# Tuning a nanobody against KhpA

An exposed loop serine lay at the heart of this site on KhpA, a bacterial RNA-binding protein, with hydrophobic side chains and arginines nearby.

Target sequence: MSYRPFVETLVRSVVENPDEIQIDEEHEMGTRTFYVRVSPEDVGKVIGKSGRVVSAIRCVVSAVAAKSREKAFVKIVTD

Starting nanobody: QLQLQESGPGLVKPSETLSLTCTVSGGSITSGLYFWGWIRQPPGKGLEWIGDIYVKAGYDYNPSLENRVTISVDTSKNQFSLKLSSVTAADTAVYYCARADVNAPPMREYDVRGQGTLVTVSS

Folding the sequences together gives this model.
């Protein structure tokens, strides 16, 4: 079961411009990596003070991935 | 190449404020996804995190120091600074400014740091 929609929901919850979210997923050998792009003005909101928001997202996504015996990573990317 | 250089007084009197500036060259402090921070190493001890800032989201400090620490940014000079108030001899250390990639595992693993500057707290 893909949990990409769950990752998208978490990101949508903290941004001002949800229509600009792009999430690319890479799956390799029991590992999923989600590459998250948001509008430039939302990058700070997704990262949060000292990375607290992105760390919380990573923690929850990792817990969901563990139910399927997978590892998941969330990376914030910019152009 | 990106380089970080600490500057400031090497001697500070007890109860006064330690003030250091990190000048960043070879790259912009506002570009990319990086934390900019301060760490220190007291003589004969390991590294201790002081605090850092992501320019667009704010600062975070070591809880044991947070009442005494201020980190600020001057984007026009491509610099960030540390102020540590009410210093004692326990604050004598080599102070480093440093950069960490937001996406690096583990987070706050500094990939670039300055050469360090010794600050001695003494009468």
């Amino acid at each position: 079961m893909s949990y990409r929609p769950f990752v998208e929901t978490l990101v949508r919850s903290v941004v001002e411009n949800p229509d600009e979210i792009q999430i690319d997923e890479e799956h390799e050998m029991g590992t999923r990596t989600f590459y998250v792009r948001v509008s430039p003005e939302d990058v700070g909101k997704v990262i949060g003070k000292s990375g607290r928001v992105v760390s919380a997202i990573r923690c929850v996504v990792s817990a969901v991935a563990a139910k399927s015996r997978e590892k998941a990573f969330v990376k914030i990317v910019t152009d | 190449q990106l380089q970080l250089q600490e500057s400031g007084p090497g001697l500070v009197k007890p109860s006064e404020t330690l003030s250091l500036t990190c000048t960043v060259s070879g790259g912009s402090i506002t570009s990319g996804l990086y934390f900019w921070g301060w760490i220190r190493q007291p003589p004969g001890k390991g590294l201790e995190w002081i605090g850092d800032i992501y320019v667009k989201a704010g600062y975070d400090y070591n809880p044991s120091l947070e009442n005494r620490v201020t980190i600020s940014v001057d984007t026009s000079k491509n610099q960030f600074s540390l102020k540590l108030s009410s210093v004692t001899a326990a604050d004598t250390a080599v102070y480093y400014c440093a950069r960490a990639d937001v996406n690096a595992p583990p987070m706050r693993e500094y990939d670039v740091r300055g050469q360090g500057t010794l600050v001695t707290v003494s009468s």

That serine, target Ser50, met all three of the binder's recognition loops, CDR1, CDR2 and CDR3. Residues were numbered sequentially along each chain, not by an antibody scheme. Every structure and outcome here was a computational prediction, with nothing measured at the bench. Each variant was built on and compared with the best design so far, the incumbent.

## The surface around target Ile47

The first variant combined Y54F in CDR2 with P106R in CDR3. Binder Tyr54 rested against target Ile47, while Pro106 had no lasting contact. In predicted binding, the pair improved on the start and became the incumbent. Phe54 reached target Val43 as well as Ile47, binder Leu33 and Lys56 gained contacts on that patch, and Arg106 found no steady partner. Shedding a hydroxyl may have suited this nonpolar surface, but neither replacement was tested alone.

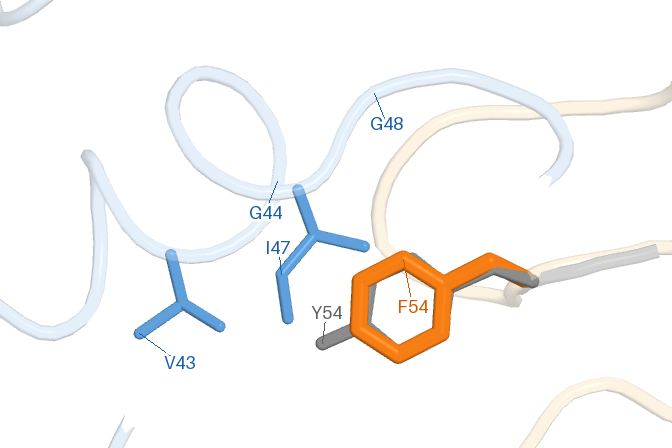
Y54F, with the old side chain gray, the new one orange, and target Val43, Gly44, Ile47 and Gly48 blue. Here and below, any dashes link polar atoms that lie close in one sampled model; some don't hold up in repeat predictions, and the text doesn't count them.

F35H replaced a CDR1 phenylalanine that lay against target Ile47, Ser50 and Gly51. Modelled binding was greatly diminished, and the incumbent stayed. His35 only grazed Ile47, suggesting that a polar ring was a poor substitute for hydrophobic packing here.

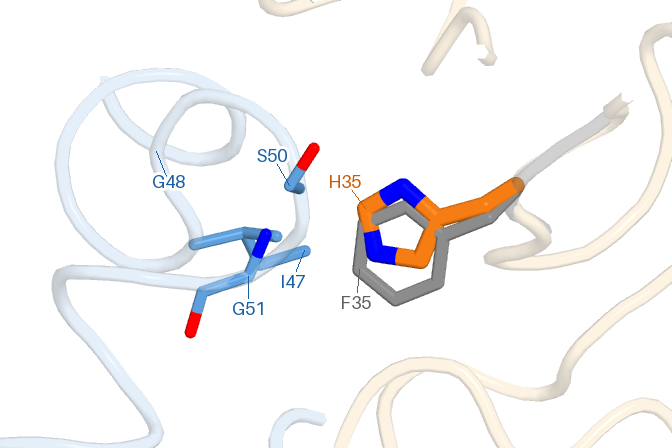
F35H beside target Ile47, Gly48, Ser50 and Gly51.

F54N exchanged the CDR2 ring touching target Val43 and Ile47 for a small amide. Its computed binding was judged better, and it was carried forward. Asn54 hardly reached Ile47, and binder Leu33 lost that contact. However, binder Ala57 gained Ile47, Val102 met target Ile76, and Asp60 hydrogen-bonded to target Ser50. Less bulk may have let the surrounding residues settle more favorably.

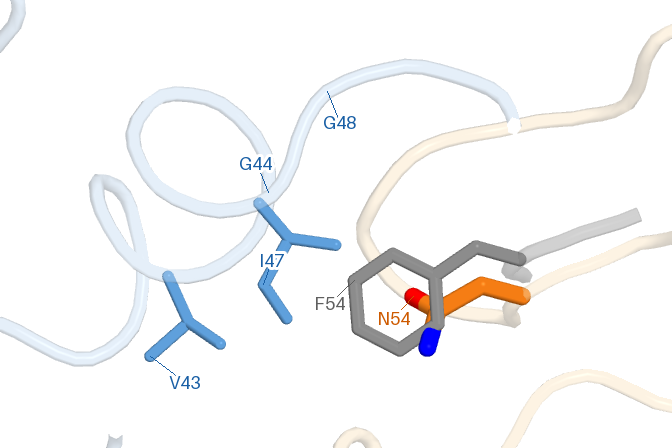
F54N beside target Val43, Gly44, Ile47 and Gly48.

## The target's Ser50 loop and the helix before it

K56G and A57G came together in CDR2, where Lys56 touched target Val43 and Ala57 nestled against target Gly44, Ile47 and Gly48. With both in the binder, predicted affinity fell steeply, and neither was kept. Gly56 merely brushed Gly44, and Gly57 formed a backbone hydrogen bond with target Lys49, while binder Asp52 lost its bond to target Ser50. Lost packing and added flexibility probably outweighed the new contacts.

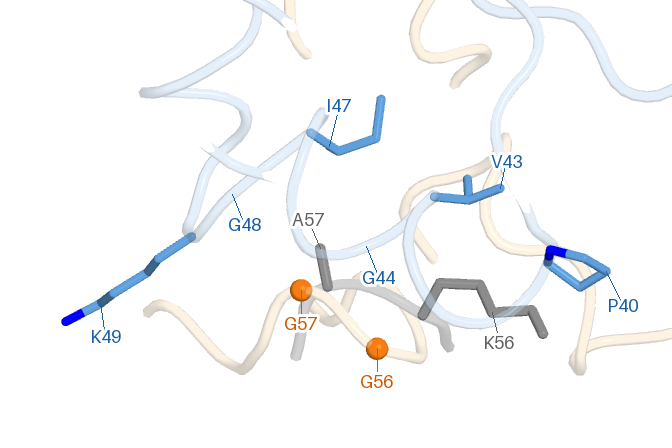
K56G and A57G beside target Val43, Gly44, Ile47, Gly48 and Lys49.

D60W replaced a CDR2 aspartate that hydrogen-bonded to target Ser50 and formed a salt bridge with target Arg52. The modelled interaction was roughly preserved, so the incumbent remained. Trp60 lay against target Lys49, Ser50 and Arg52, and its broad surface may have offset the loss of polar bonds and some CDR3 packing.

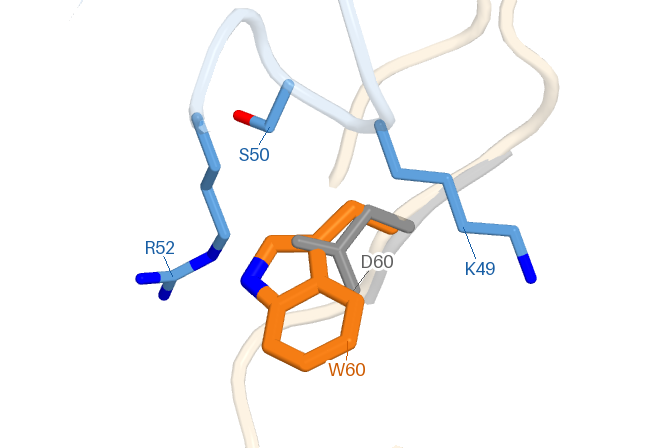
D60W beside target Lys49, Ser50 and Arg52.

F35I put a branched aliphatic side chain in place of the CDR1 ring covering target Ile47, Ser50 and Gly51. The complex was predicted to be more stable, making this variant the incumbent. Ile35 touched only Ser50, and binder Asp60 lost its hydrogen bond there. Meanwhile, binder Ala104 gained a backbone hydrogen bond to target Arg58, and Met107 reached target Arg52. Unlike histidine, isoleucine kept the position hydrophobic, and its smaller size perhaps gave CDR3 room to adjust.

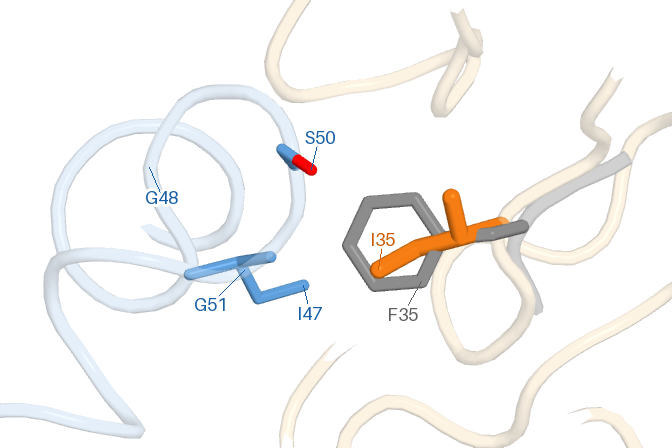
F35I beside target Ile47, Gly48, Ser50 and Gly51.

K56G and A57G were then applied to this incumbent, whose Lys56 still touched target Val43 and whose Ala57 met target Gly44, Ile47 and Gly48. In predicted binding, the pair was a large step backward and was discarded. Gly57 again bonded to the backbone of target Lys49, Gly56 skimmed target Gly44 and Lys45, and the recent CDR3 gains vanished. The loop apparently needed at least one of these side chains for packing or shape.

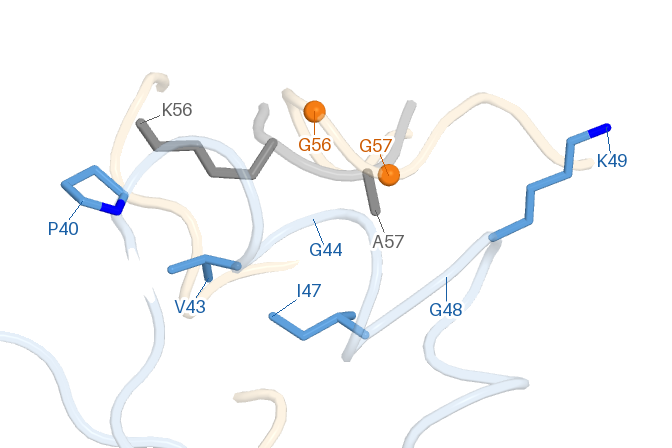
K56G and A57G near target Pro40, Val43, Gly44, Ile47 and Lys49.

## The target strand at Lys75 and Ile76

A57Y in CDR2 was paired with N103W in CDR3. Ala57 sat against target Gly44, Ile47 and Gly48, while Asn103 touched target Lys75 and hydrogen-bonded to the backbone of target Ile76. Computed binding was sharply diminished, and the incumbent stood. Neither new residue could be placed reliably. Crowding by the large rings was plausible, but their effects could not be separated.

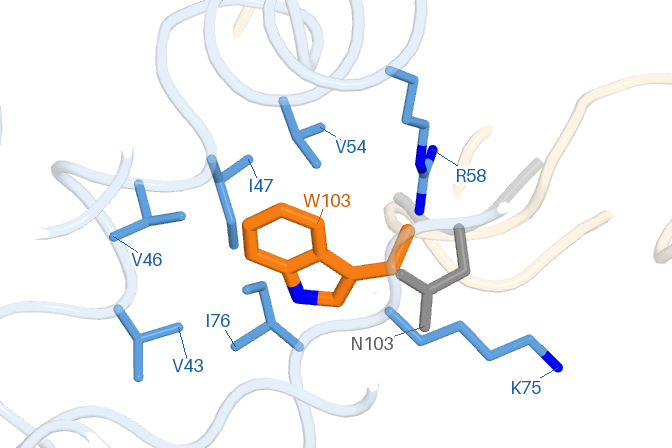
N103W with target Ile47, Val54, Arg58, Lys75 and Ile76.

Another variant joined Y59T to N103W. Tyr59 in CDR2 only grazed target Lys49, whereas Asn103 engaged target Lys75 and Ile76. Predicted binding was judged far worse, and the pair was dropped. Thr59 stayed marginal. Trp103 touched Lys75 and made a backbone hydrogen bond to target Arg58, but the bond to Ile76 disappeared, as did binder Leu33's contact there. A looser hold on the strand was a possible cause.

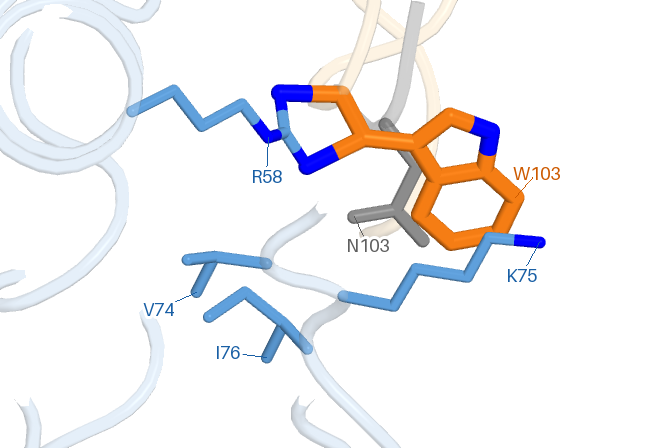
N103W beside target Arg58, Val74, Lys75 and Ile76.

N103R changed only the CDR3 asparagine that met target Lys75 and the Ile76 backbone. With arginine in its place, expected affinity fell a long way, and the incumbent was retained. Arg103 had no dependable modelled position. This variant isolated the position's importance: a short, neutral amide probably suited the strand better than a long cation near target Lys75 and Arg58.

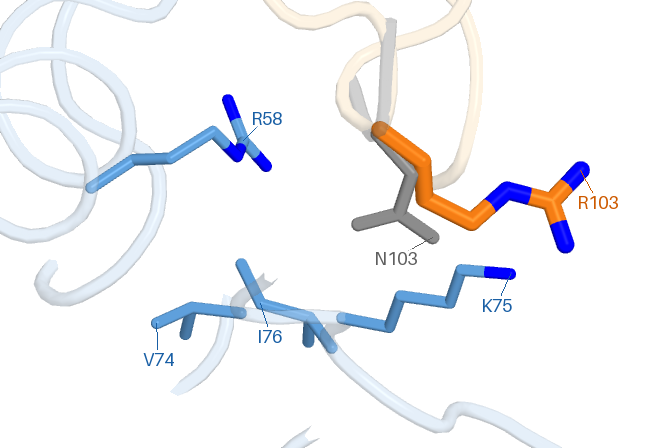
N103R beside target Arg58, Val74, Lys75 and Ile76.

## The binder's CDR1 and CDR3 loops

S31A removed a hydroxyl from a CDR1 residue with no persistent target contact. The predicted interaction was essentially preserved, and the replacement was not adopted. Ala31 likewise found no partner, which probably explained the indifference, although binder Asn54 now rested on target Ile47.

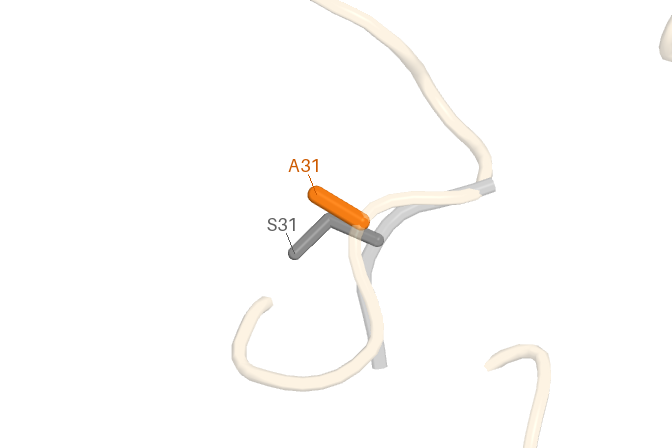
S31A, with no target residue near enough to be drawn.

R108E reversed the charge of a CDR3 residue that hydrogen-bonded to target Ser50. The complex was expected to be about as stable as before, leaving the incumbent in place. Glu108 made no steady contact, and binder Ala104 lost its bond to target Arg58. Binder Asp60, however, regained its bond to Ser50, and Met107 shifted onto target Gly51 and Val54, perhaps compensating.

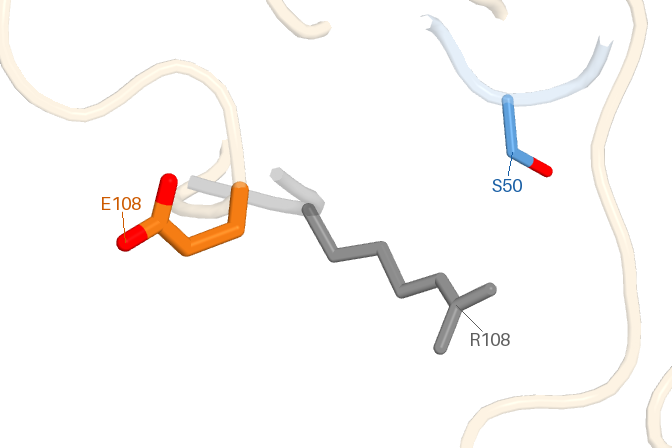
R108E beside target Ser50.

V102K and N103V altered adjacent CDR3 residues. Val102 touched target Ile47 and made a backbone hydrogen bond to target Arg58, while Asn103 held the target strand at Lys75 and Ile76. In modelled binding, this was a major step backward and was set aside. The placement of both new residues was uncertain. A charge near Ile47, the missing amide, or both could have been responsible.

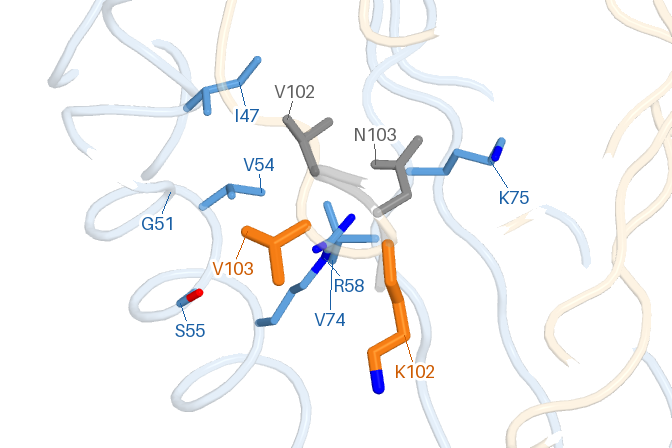
V102K and N103V with target Ile47, Val54, Arg58 and Lys75.

## Across the target face, from Ile47 to Ile76

N54L put a similarly sized hydrophobic residue in place of the CDR2 asparagine that skimmed target Ile47. Predicted binding was heavily diminished, so Asn54 stayed. Leu54 did settle against Ile47, but binder Lys56 lost target Val43, Ala57 lost Ile47, and Ala104 lost its bond to target Arg58. As with phenylalanine, hydrophobic packing from this position seemed to come at the expense of other contacts.

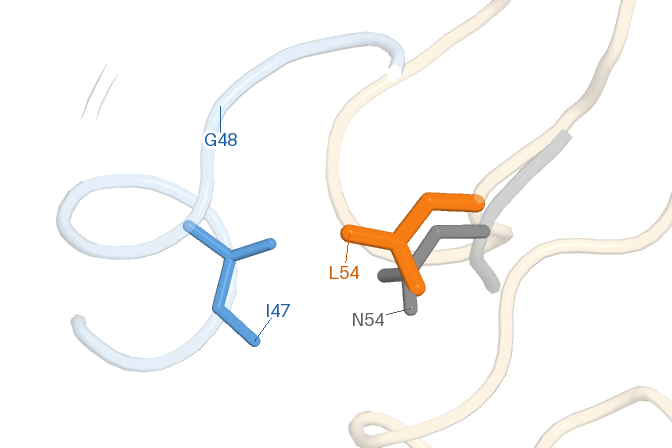
N54L beside target Ile47 and Gly48.

N54L was next combined with Y59T, replacing CDR2 residues that lightly touched target Ile47 and Lys49, respectively. Computed binding was judged worse, and the incumbent held. Leu54 met Ile47 with the same losses elsewhere, and Thr59 scarcely reached Lys49. The setback was milder than with N54L alone, a difference the contacts did not explain.

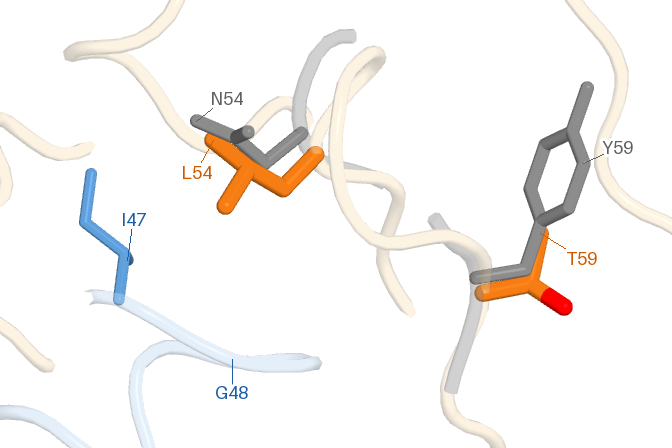
N54L and Y59T with target Ile47 and Gly48.

N103W was paired with M107R in CDR3. Asn103 engaged target Lys75 and Ile76, and Met107 lay across target Ser50, Arg52 and Ser55. The modelled interaction was greatly weakened, and the pair was rejected. Trp103 spread over target Val54, Val74, Lys75 and Ile76 without the hydrogen bond to the strand. Arg107 kept methionine's contacts and bonded to Ser50, but brought positive charge close to Arg52. Repulsion, the lost strand bond, or both may have outweighed the added contacts.

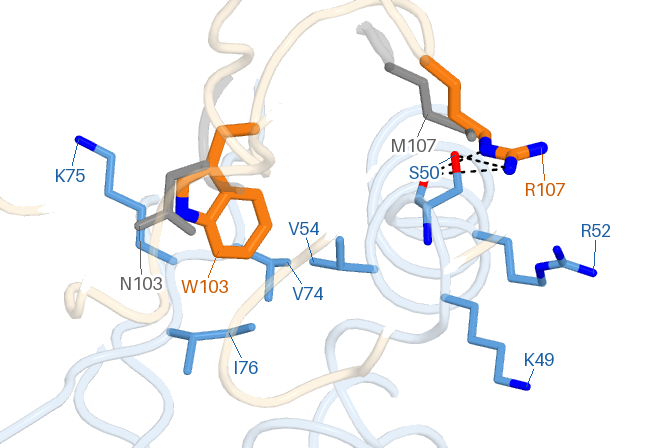
N103W and M107R with target Ser50, Arg52, Val54, Lys75 and Ile76.

## What the KhpA site favored

The best design overall carried F35I, Y54N (by way of phenylalanine) and P106R, whose own contribution was never isolated. Its predicted binding was far better than the start's, and its interface was modelled with confidence.

Final sequence: QLQLQESGPGLVKPSETLSLTCTVSGGSITSGLYIWGWIRQPPGKGLEWIGDINVKAGYDYNPSLENRVTISVDTSKNQFSLKLSSVTAADTAVYYCARADVNAPRMREYDVRGQGTLVTVSS

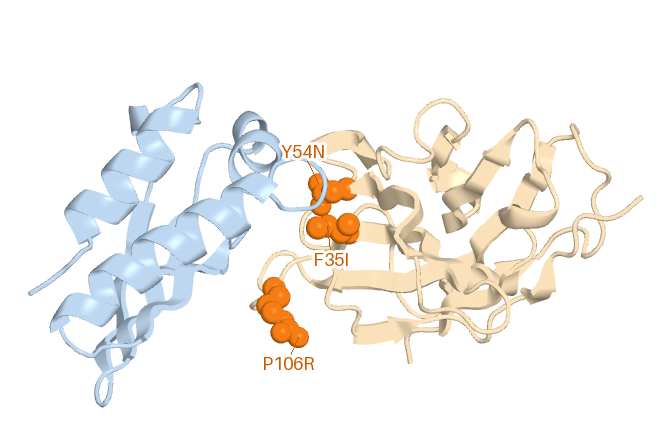
The whole final complex, with the target pale blue, the binder pale orange and side chains that differ from the start as orange spheres.

The predictions favored a binder that surrounded target Ser50 while holding the nearby strand. Binder Asp52 and Arg108 hydrogen-bonded to the serine, Asp60 paired with target Arg52, and the uncharged Met107 lay alongside. Binder Asn103 bonded to the strand's backbone, Leu33 covered target Ile76 and Thr78, and Val102 and Ala104 made backbone bonds to target Arg58.

The preferred binder side chains were mostly compact: an amide at 103, an aliphatic residue at 35 and a small polar one at 54, with Lys56, Ala57 and Val102 retained against the target's Val43 and Ile47 patch. Positions 31, 60 and 108 tolerated the replacements tried. The predictions argued against histidine at 35, leucine at 54, paired glycines at 56 and 57, and every variant that gave up Asn103. They tended to reward side chains that let the rest of the interface fit, even when those side chains touched less of the target themselves.